Q: The target is a Paenibacillus adenylyltransferase AadA C-terminal domain-containing protein.

Target sequence: MKWNAYWGKQAASVLKHYPGEDERTVEYTVLSLAKIVYGMDCLHMATRAAAGQYALSVLPPRWHKLIREALRINRIRSSTSYYESEQARTEEMRQFIRYVIDYCEIKRIEEEQPSVTELADGT

Starting minibinder: YAIVERHYRRLQAAIAAAGGDSARILQEILRFKDEVQEAYPRIEFSSEEARREFMRSVRRALGAAFRVLRRARDAEEAEEEEQ

This is the structural model for those sequences.
């Protein structure tokens, strides 16, 4: 009974306290967020690999370990994780999600600068 | 581009149905990204300007959806701290 309410409350956000997310979920989430960053900056849709490499070039070093982990999973060559546990990897992914949310909001604010509004005639 | 408008309407409806569930909202945003990814190479843009305008509309949709996600996460965190 109680565990059903727990699951319903924290479905995919079981990310917060779930023992860990599998490699497929980490790859999908991290590289999808990288594609969104790429789209925000470049106005194109990138492949998973290209988006990951772009994110390594423009995002702070703090995120590089997680991005390299996602790229590792995307490649078929290696199974050795950069993380000590699935739980540590999942927590870093949750922090990256928050970072990308903020990233998108900052980009929106920059595009809505008053200088653009001041270019409108008739006011 | 009717196909993108259909996907965007679906995103808005799904976010509304999520009722402030931040995990569900994130899932729907990533699904929308997948839908755009699938459609994008199939679109015959009349010009580069048309392509850029398409991507700007996608960017606006994602931005709006991420703002809803942020509010949902902030509300969940505030609720947790009050317990």
């Amino acid at each position: 009974m109680k565990w059903n309410a727990y699951w319903g409350k924290q479905a995919a956000s079981v990310l917060k306290h779930y023992p860990g997310e599998d490699e497929r979920t980490v790859e999908y989430t991290v590289l999808s967020l990288a594609k969104i960053v790429y789209g925000m900056d470049c106005l194109h849709m990138a492949t998973r690999a290209a988006a990951g490499q772009y994110a390594l070039s423009v995002l702070p070093p703090r995120w590089h370990k997680l991005i390299r982990e996602a790229l590792r999973i995307n490649r078929i060559r290696s199974s050795t994780s950069y993380y000590e546990s699935e739980q540590a990897r999942t927590e870093e992914m949750r922090q990256f999600i928050r970072y990308v949310i903020d990233y998108c909001e900052i980009k929106r604010i920059e595009e809505e600068q008053p200088s653009v509004t001041e270019l409108a005639d008739g006011t | 581009y009717a196909i993108v408008e259909r996907h965007y309407r679906r995103l808005q409806a799904a976010i509304a149905a999520a009722g402030g569930d931040s995990a569900r909202i994130l899932q729907e945003i990533l699904r929308f990204k997948d839908e755009v990814q699938e459609a994008y190479p199939r679109i015959e843009f009349s010009s580069e300007e048309a392509r850029r305008e398409f991507m700007r509309s996608v960017r606006r949709a994602l931005g709006a959806a991420f703002r809803v996600l942020r509010r949902a996460r902030d509300a969940e965190e505030a609720e947790e701290e009050e317990q």

A: All the structures and binding effects discussed here are computed, not measured.

Q: Is the R52Q variant predicted to hold onto the target as well as the starting design?

A: Yes, about as well. The binder's Arg52, on helix 3, only grazes the target's Leu43, and glutamine finds no steady partner. The binder shifts and loses some contacts elsewhere, apparently at little cost. The starting design remains the current lead.

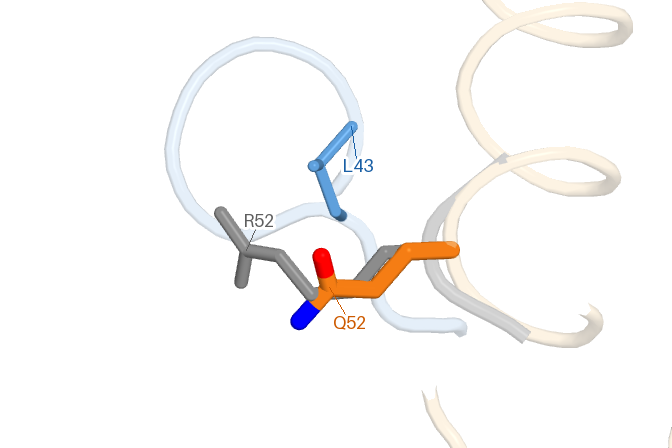
R52Q near the target's Leu43, with the old side chain in gray, the new one in orange and the target in blue. Only one of the repeated predictions is pictured each time, with dashes for its possible hydrogen bonds; the discussion ignores those that don't recur across predictions.

Q: Is L69W predicted to bind better, worse or the same as the current lead?

A: Far worse. The binder's Leu69, on helix 3, rests against the target's Ile101. With tryptophan, no reliable binding arrangement emerges, perhaps because the double ring is too bulky for the space leucine fills.

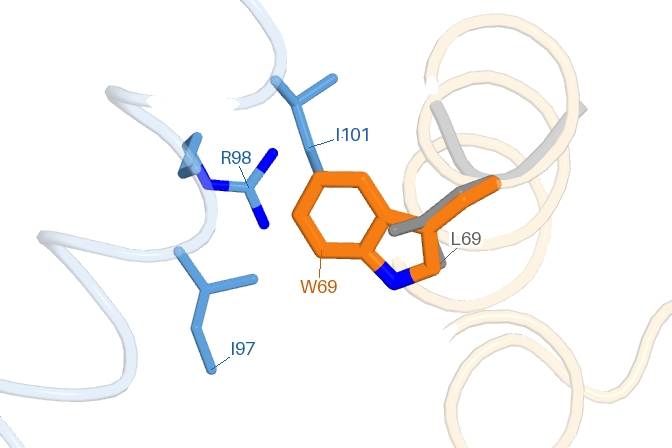
L69W overlaid on the earlier design's pose, with the target's Ile97, Arg98 and Ile101.

Q: Is Q37W expected to increase affinity?

A: No, a large decrease is expected. The binder's Gln37, on helix 2, hydrogen-bonds to the target's Lys35 and lies against both it and Met45. The variant cannot be placed with confidence. Tryptophan adds bulk and removes the amide, and either could be responsible.

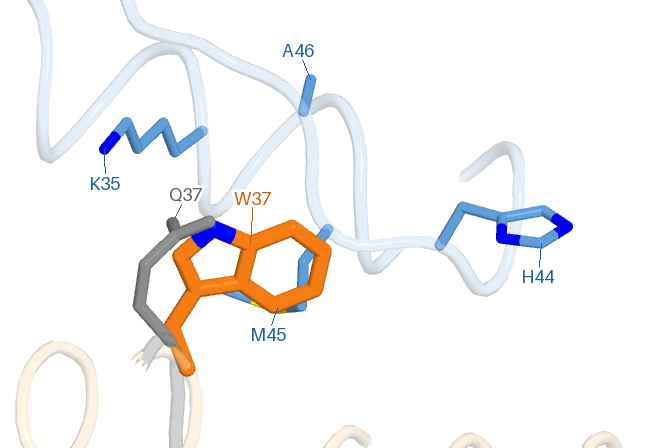
Q37W overlaid on the earlier design's pose, with the target's Lys35, His44, Met45 and Ala46.

Q: How would L26K change the binder's engagement with the target?

A: It greatly weakens predicted engagement. The binder's Leu26, on helix 2, makes a hydrophobic contact with the target's Ile97. Lysine leaves the binding position uncertain, possibly because a flexible, charged chain fits this nonpolar spot poorly.

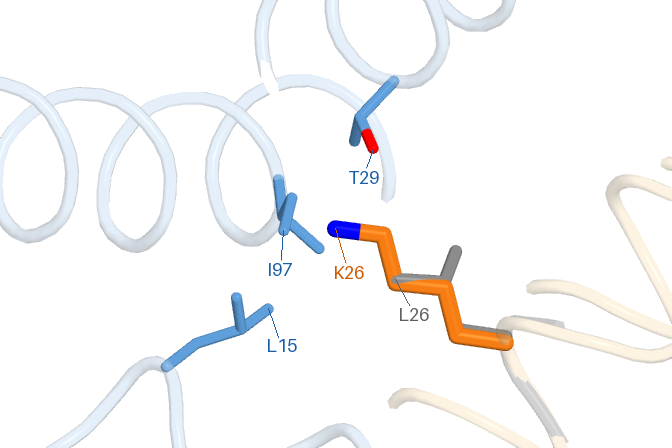
L26K overlaid on the earlier design's pose, with the target's Leu15, Thr29 and Ile97.

Q: What is your verdict on Y40L: a help, a hindrance or neither?

A: Neither, by prediction, so it is not kept. The binder's Tyr40, on helix 2, hydrogen-bonds to the target's His44 and leans on Met45. Leucine keeps only the Met45 contact, and the binder shifts, rearranging some other packing. That hydrogen bond appears dispensable.

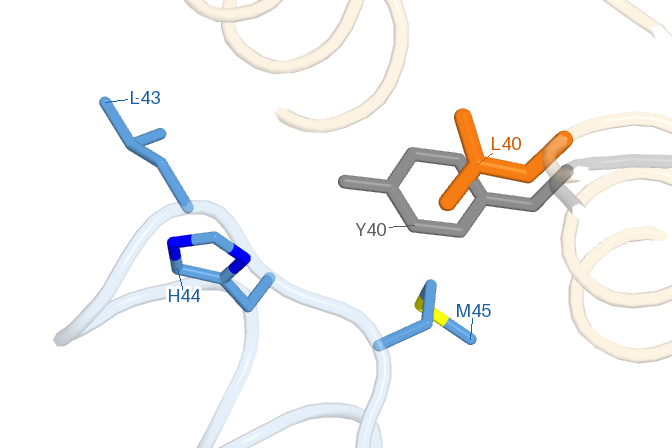
Y40L with the target's Leu43, His44 and Met45.

Q: Suppose someone swaps in R56L. Is that an upgrade?

A: No, the prediction is more of a wash, and the current lead stands. Arginine and leucine at this helix 3 position both sit against the target's Leu43, suggesting that the contact uses arginine's carbon chain rather than its charge.

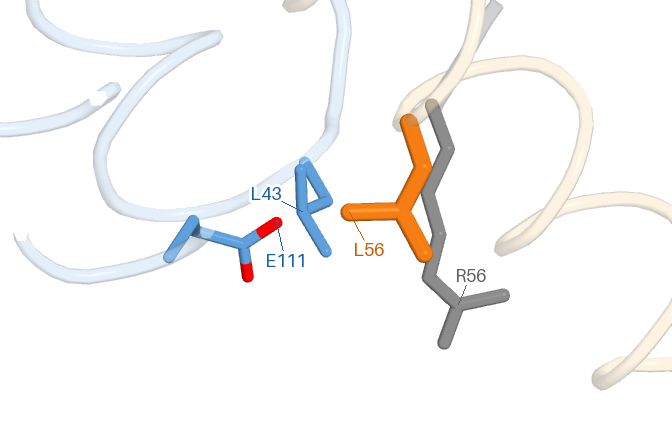
R56L with the target's Leu43 and Glu111.

Q: Does the Q37M variant still hold on as well as before?

A: No, it is predicted to hold on far less well, with no dependable placement. Methionine is close to glutamine in size but cannot replace its hydrogen bond to the target's Lys35. Taken with Q37W, this suggests the polar amide matters.

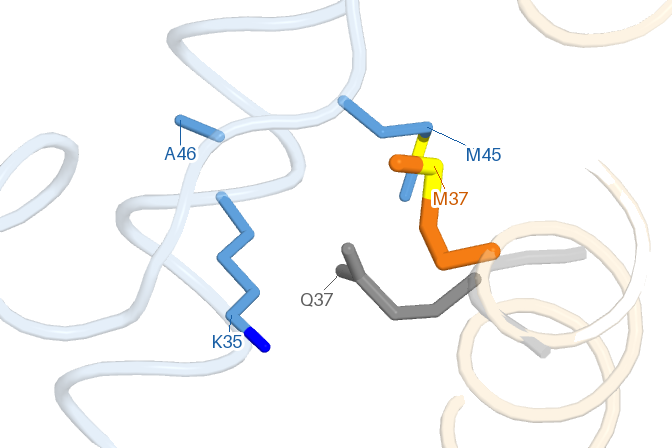
Q37M overlaid on the earlier design's pose, with the target's Lys35, Met45 and Ala46.

Q: Is R70V better, worse or the same for binding?

A: Far worse, as modelled. The binder's Arg70, on helix 3, lies along the target's Ile101 and forms a salt bridge with Asp102. Valine is uncharged and hardly reaches Ile101. The binder also shifts, and its Arg59 loses contact with the target's Leu43 and its salt bridge to Glu111. Both reach and charge may count here.

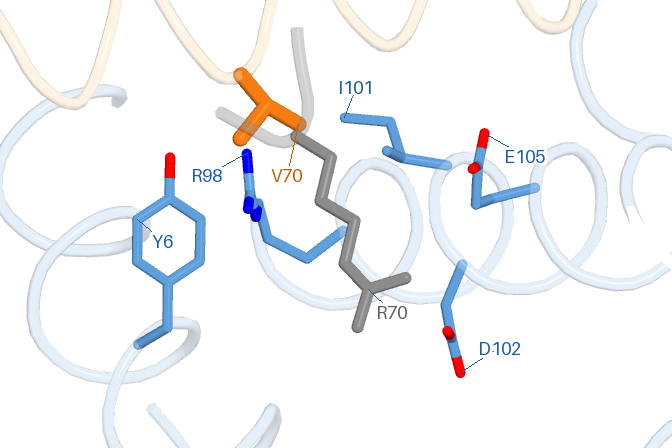
R70V with the target's Tyr6, Arg98, Ile101, Asp102 and Glu105.

Q: Should F66Y raise affinity?

A: No, a steep drop is expected. The binder's Phe66, on helix 3, nestles among the target's Ile36, Ile101 and Cys104. Tyrosine yields no convincing complex, plausibly because its hydroxyl lacks room or a partner in this nonpolar patch.

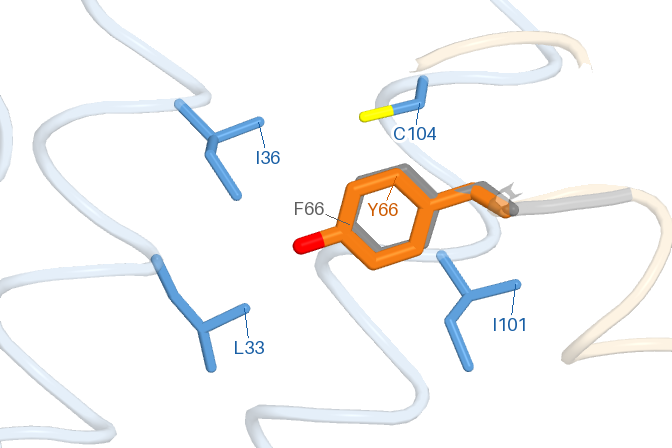
F66Y overlaid on the earlier design's pose, with the target's Leu33, Ile36, Ile101 and Cys104.

Q: What would L26Y do to engagement?

A: It sharply weakens computed engagement. Where leucine meets the target's Ile97, tyrosine gives no trustworthy arrangement to inspect. Since lysine also fares badly, this position seems to prefer a compact, nonpolar side chain.

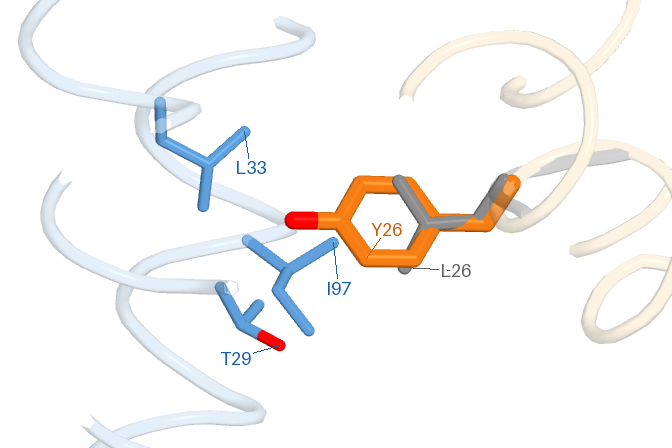
L26Y overlaid on the earlier design's pose, with the target's Thr29, Leu33 and Ile97.

Q: Is A23M a help, a hindrance or neither?

A: Neither, really, in the prediction. The binder's Ala23, on helix 2, touches the target's Ala12, whereas methionine only brushes Arg94. Elsewhere, the binder's Arg52 settles against the target's Leu43. The substitution is not carried forward.

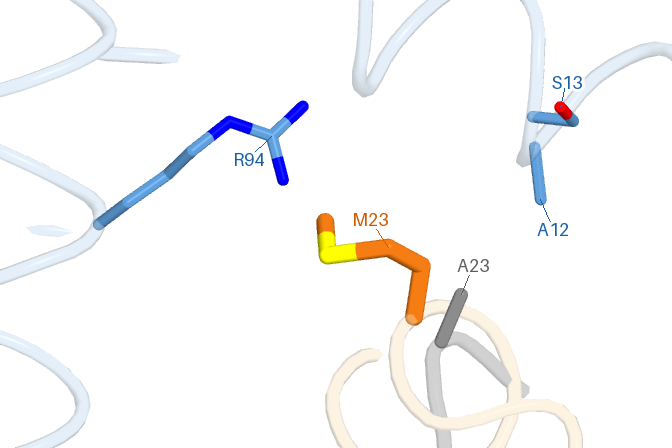
A23M with the target's Ala12, Ser13 and Arg94.

Q: Would swapping in D34Y be an upgrade?

A: No, a large predicted downgrade. The binder's Asp34, on helix 2, rests on the target's Tyr28 and hydrogen-bonds to it. The variant has no well-defined position on the target, so a bulky ring probably cannot stand in for that short carboxylate.

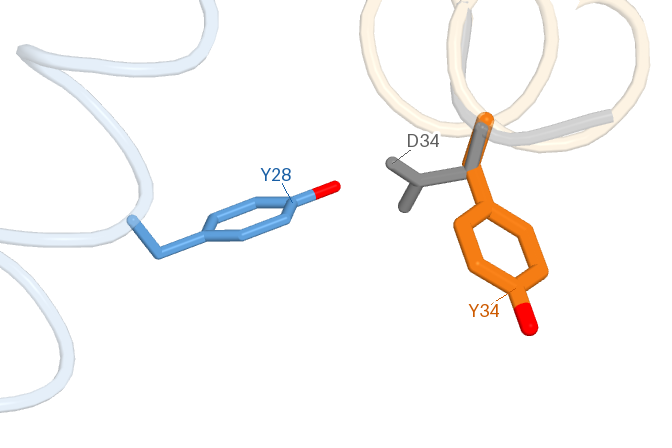
D34Y overlaid on the earlier design's pose, with the target's Tyr28.

Q: Does R73I hold onto the target as well as the current lead?

A: Yes, and it is predicted to do even better. The binder's Arg73, on helix 3, sits near the target's Arg94 and Arg98, which share its positive charge. Isoleucine removes that likely repulsion and contacts the target's Leu15. The binder's Ala23, Leu26 and Gln27 also gain contact with the target's Tyr18, while binder Val36 leaves target Met45. Charge relief and new packing may both contribute. This variant becomes the current lead.

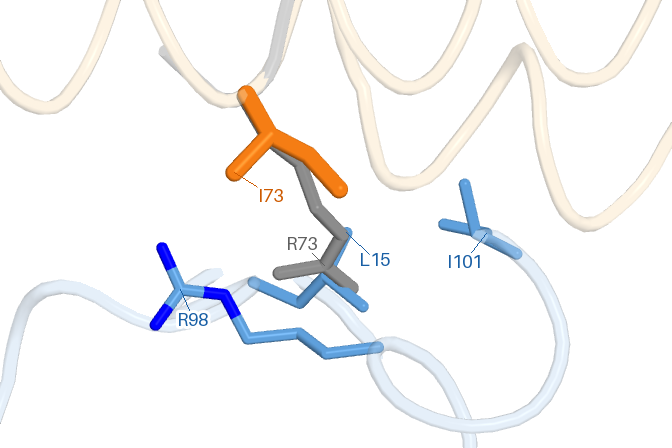
R73I, with the old binder overlaid on the new pose, beside the target's Leu15, Arg98 and Ile101.

Q: Is adding G63F better, worse or the same?

A: Better, by prediction. The binder's Gly63, on helix 3, has no side chain and scarcely meets the target's Met40. Phenylalanine reaches the target's Met40, Cys104, Lys107 and Arg108, probably filling vacant space along the carbon chains of the two basic residues. The current lead now carries R73I and G63F.

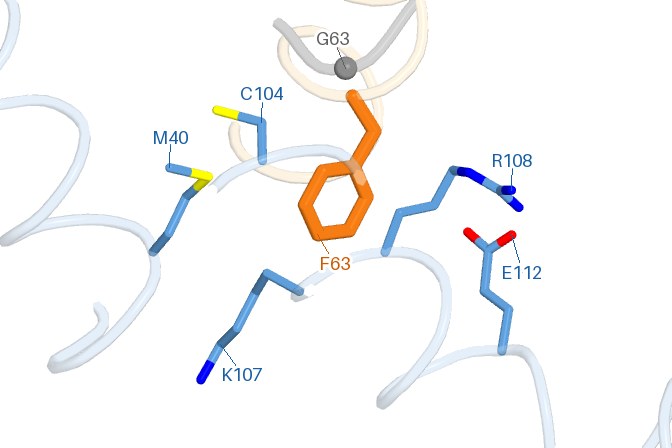
G63F with the target's Met40, Cys104, Lys107, Arg108 and Glu112.

Q: Is E81R expected to increase affinity?

A: No, little change is expected, so it is not kept. The binder's Glu81, near the end of helix 3, only skims the target's Lys9, and arginine makes no lasting contact. The position seems too peripheral for charge reversal to matter.

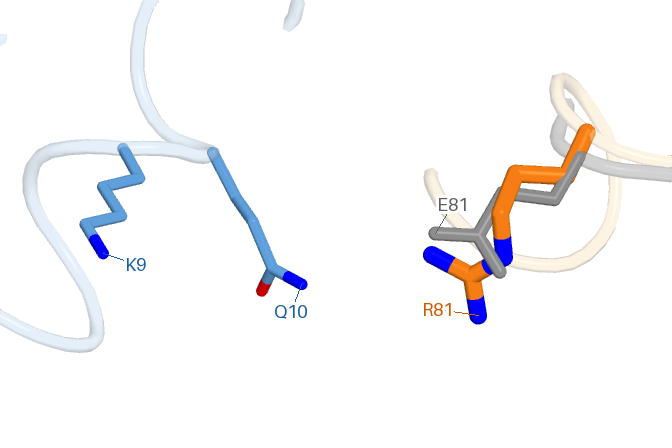
E81R with the target's Lys9 and Gln10.

Q: How would F66M change engagement?

A: It leaves predicted engagement about unchanged. Methionine meets the same target residues as phenylalanine: Ile36, Ile101 and Cys104. The binder's Arg59 is no longer close to the target's like-charged Lys107, without evident benefit. Set beside F66Y, this suggests that nonpolar character matters more than a ring. The current lead keeps Phe66.

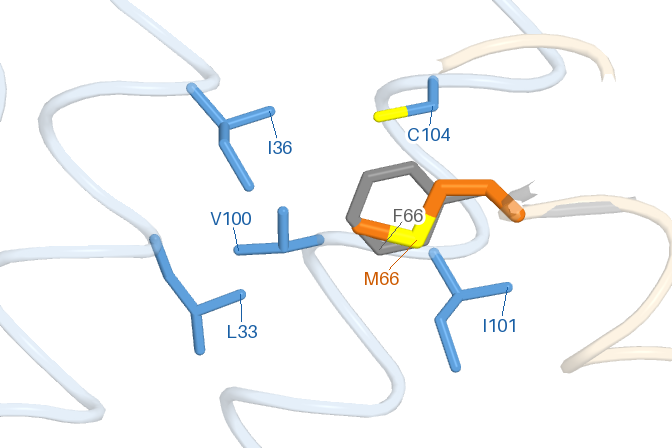
F66M with the target's Leu33, Ile36, Val100, Ile101 and Cys104.

Q: Which design comes out best overall?

A: The one carrying R73I and G63F. It is predicted to bind far better than the start, with a confidently modelled interface.

Its sequence: YAIVERHYRRLQAAIAAAGGDSARILQEILRFKDEVQEAYPRIEFSSEEARREFMRSVRRALFAAFRVLRRAIDAEEAEEEEQ

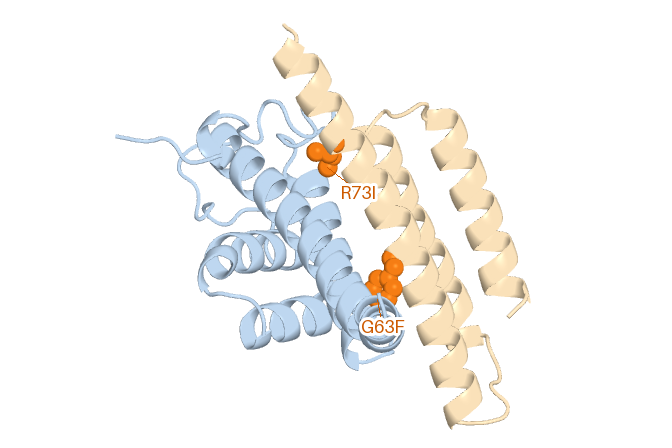
The final complex, with the target in pale blue, the binder in pale orange and the side chains from G63F and R73I as orange spheres.

Q: What does this target want from a binder?

A: The predictions favor closely fitted nonpolar side chains alongside a few specific polar contacts. On binder helix 3, that means phenylalanine at 63 against the target's Met40 and Cys104, phenylalanine or methionine at 66 against Ile36 and Ile101, leucine at 69 against Ile101, and isoleucine at 73 against Val14 and Leu15. Arginine is favored over valine at 70, perhaps for its reach, since the final design keeps its contact with the target's Ile101 without the Asp102 salt bridge.

On binder helix 2, they favor leucine at 26 against the target's Tyr18 and Ile97, with aspartate at 34 and glutamine at 37 hydrogen-bonding to the target's Tyr28 and Lys35. The binder's Leu30, Lys33, Met55 and Arg59 also line the interface, though no variant tests them. Binder positions 23, 40, 52, 56 and 81 each tolerate the one substitution tried.

In the binder, the predictions argue against lysine or tyrosine at 26, losing the short polar groups at 34 and 37, an added hydroxyl at 66, tryptophan's bulk at 69, and a positive charge at 73 beside the target's arginines.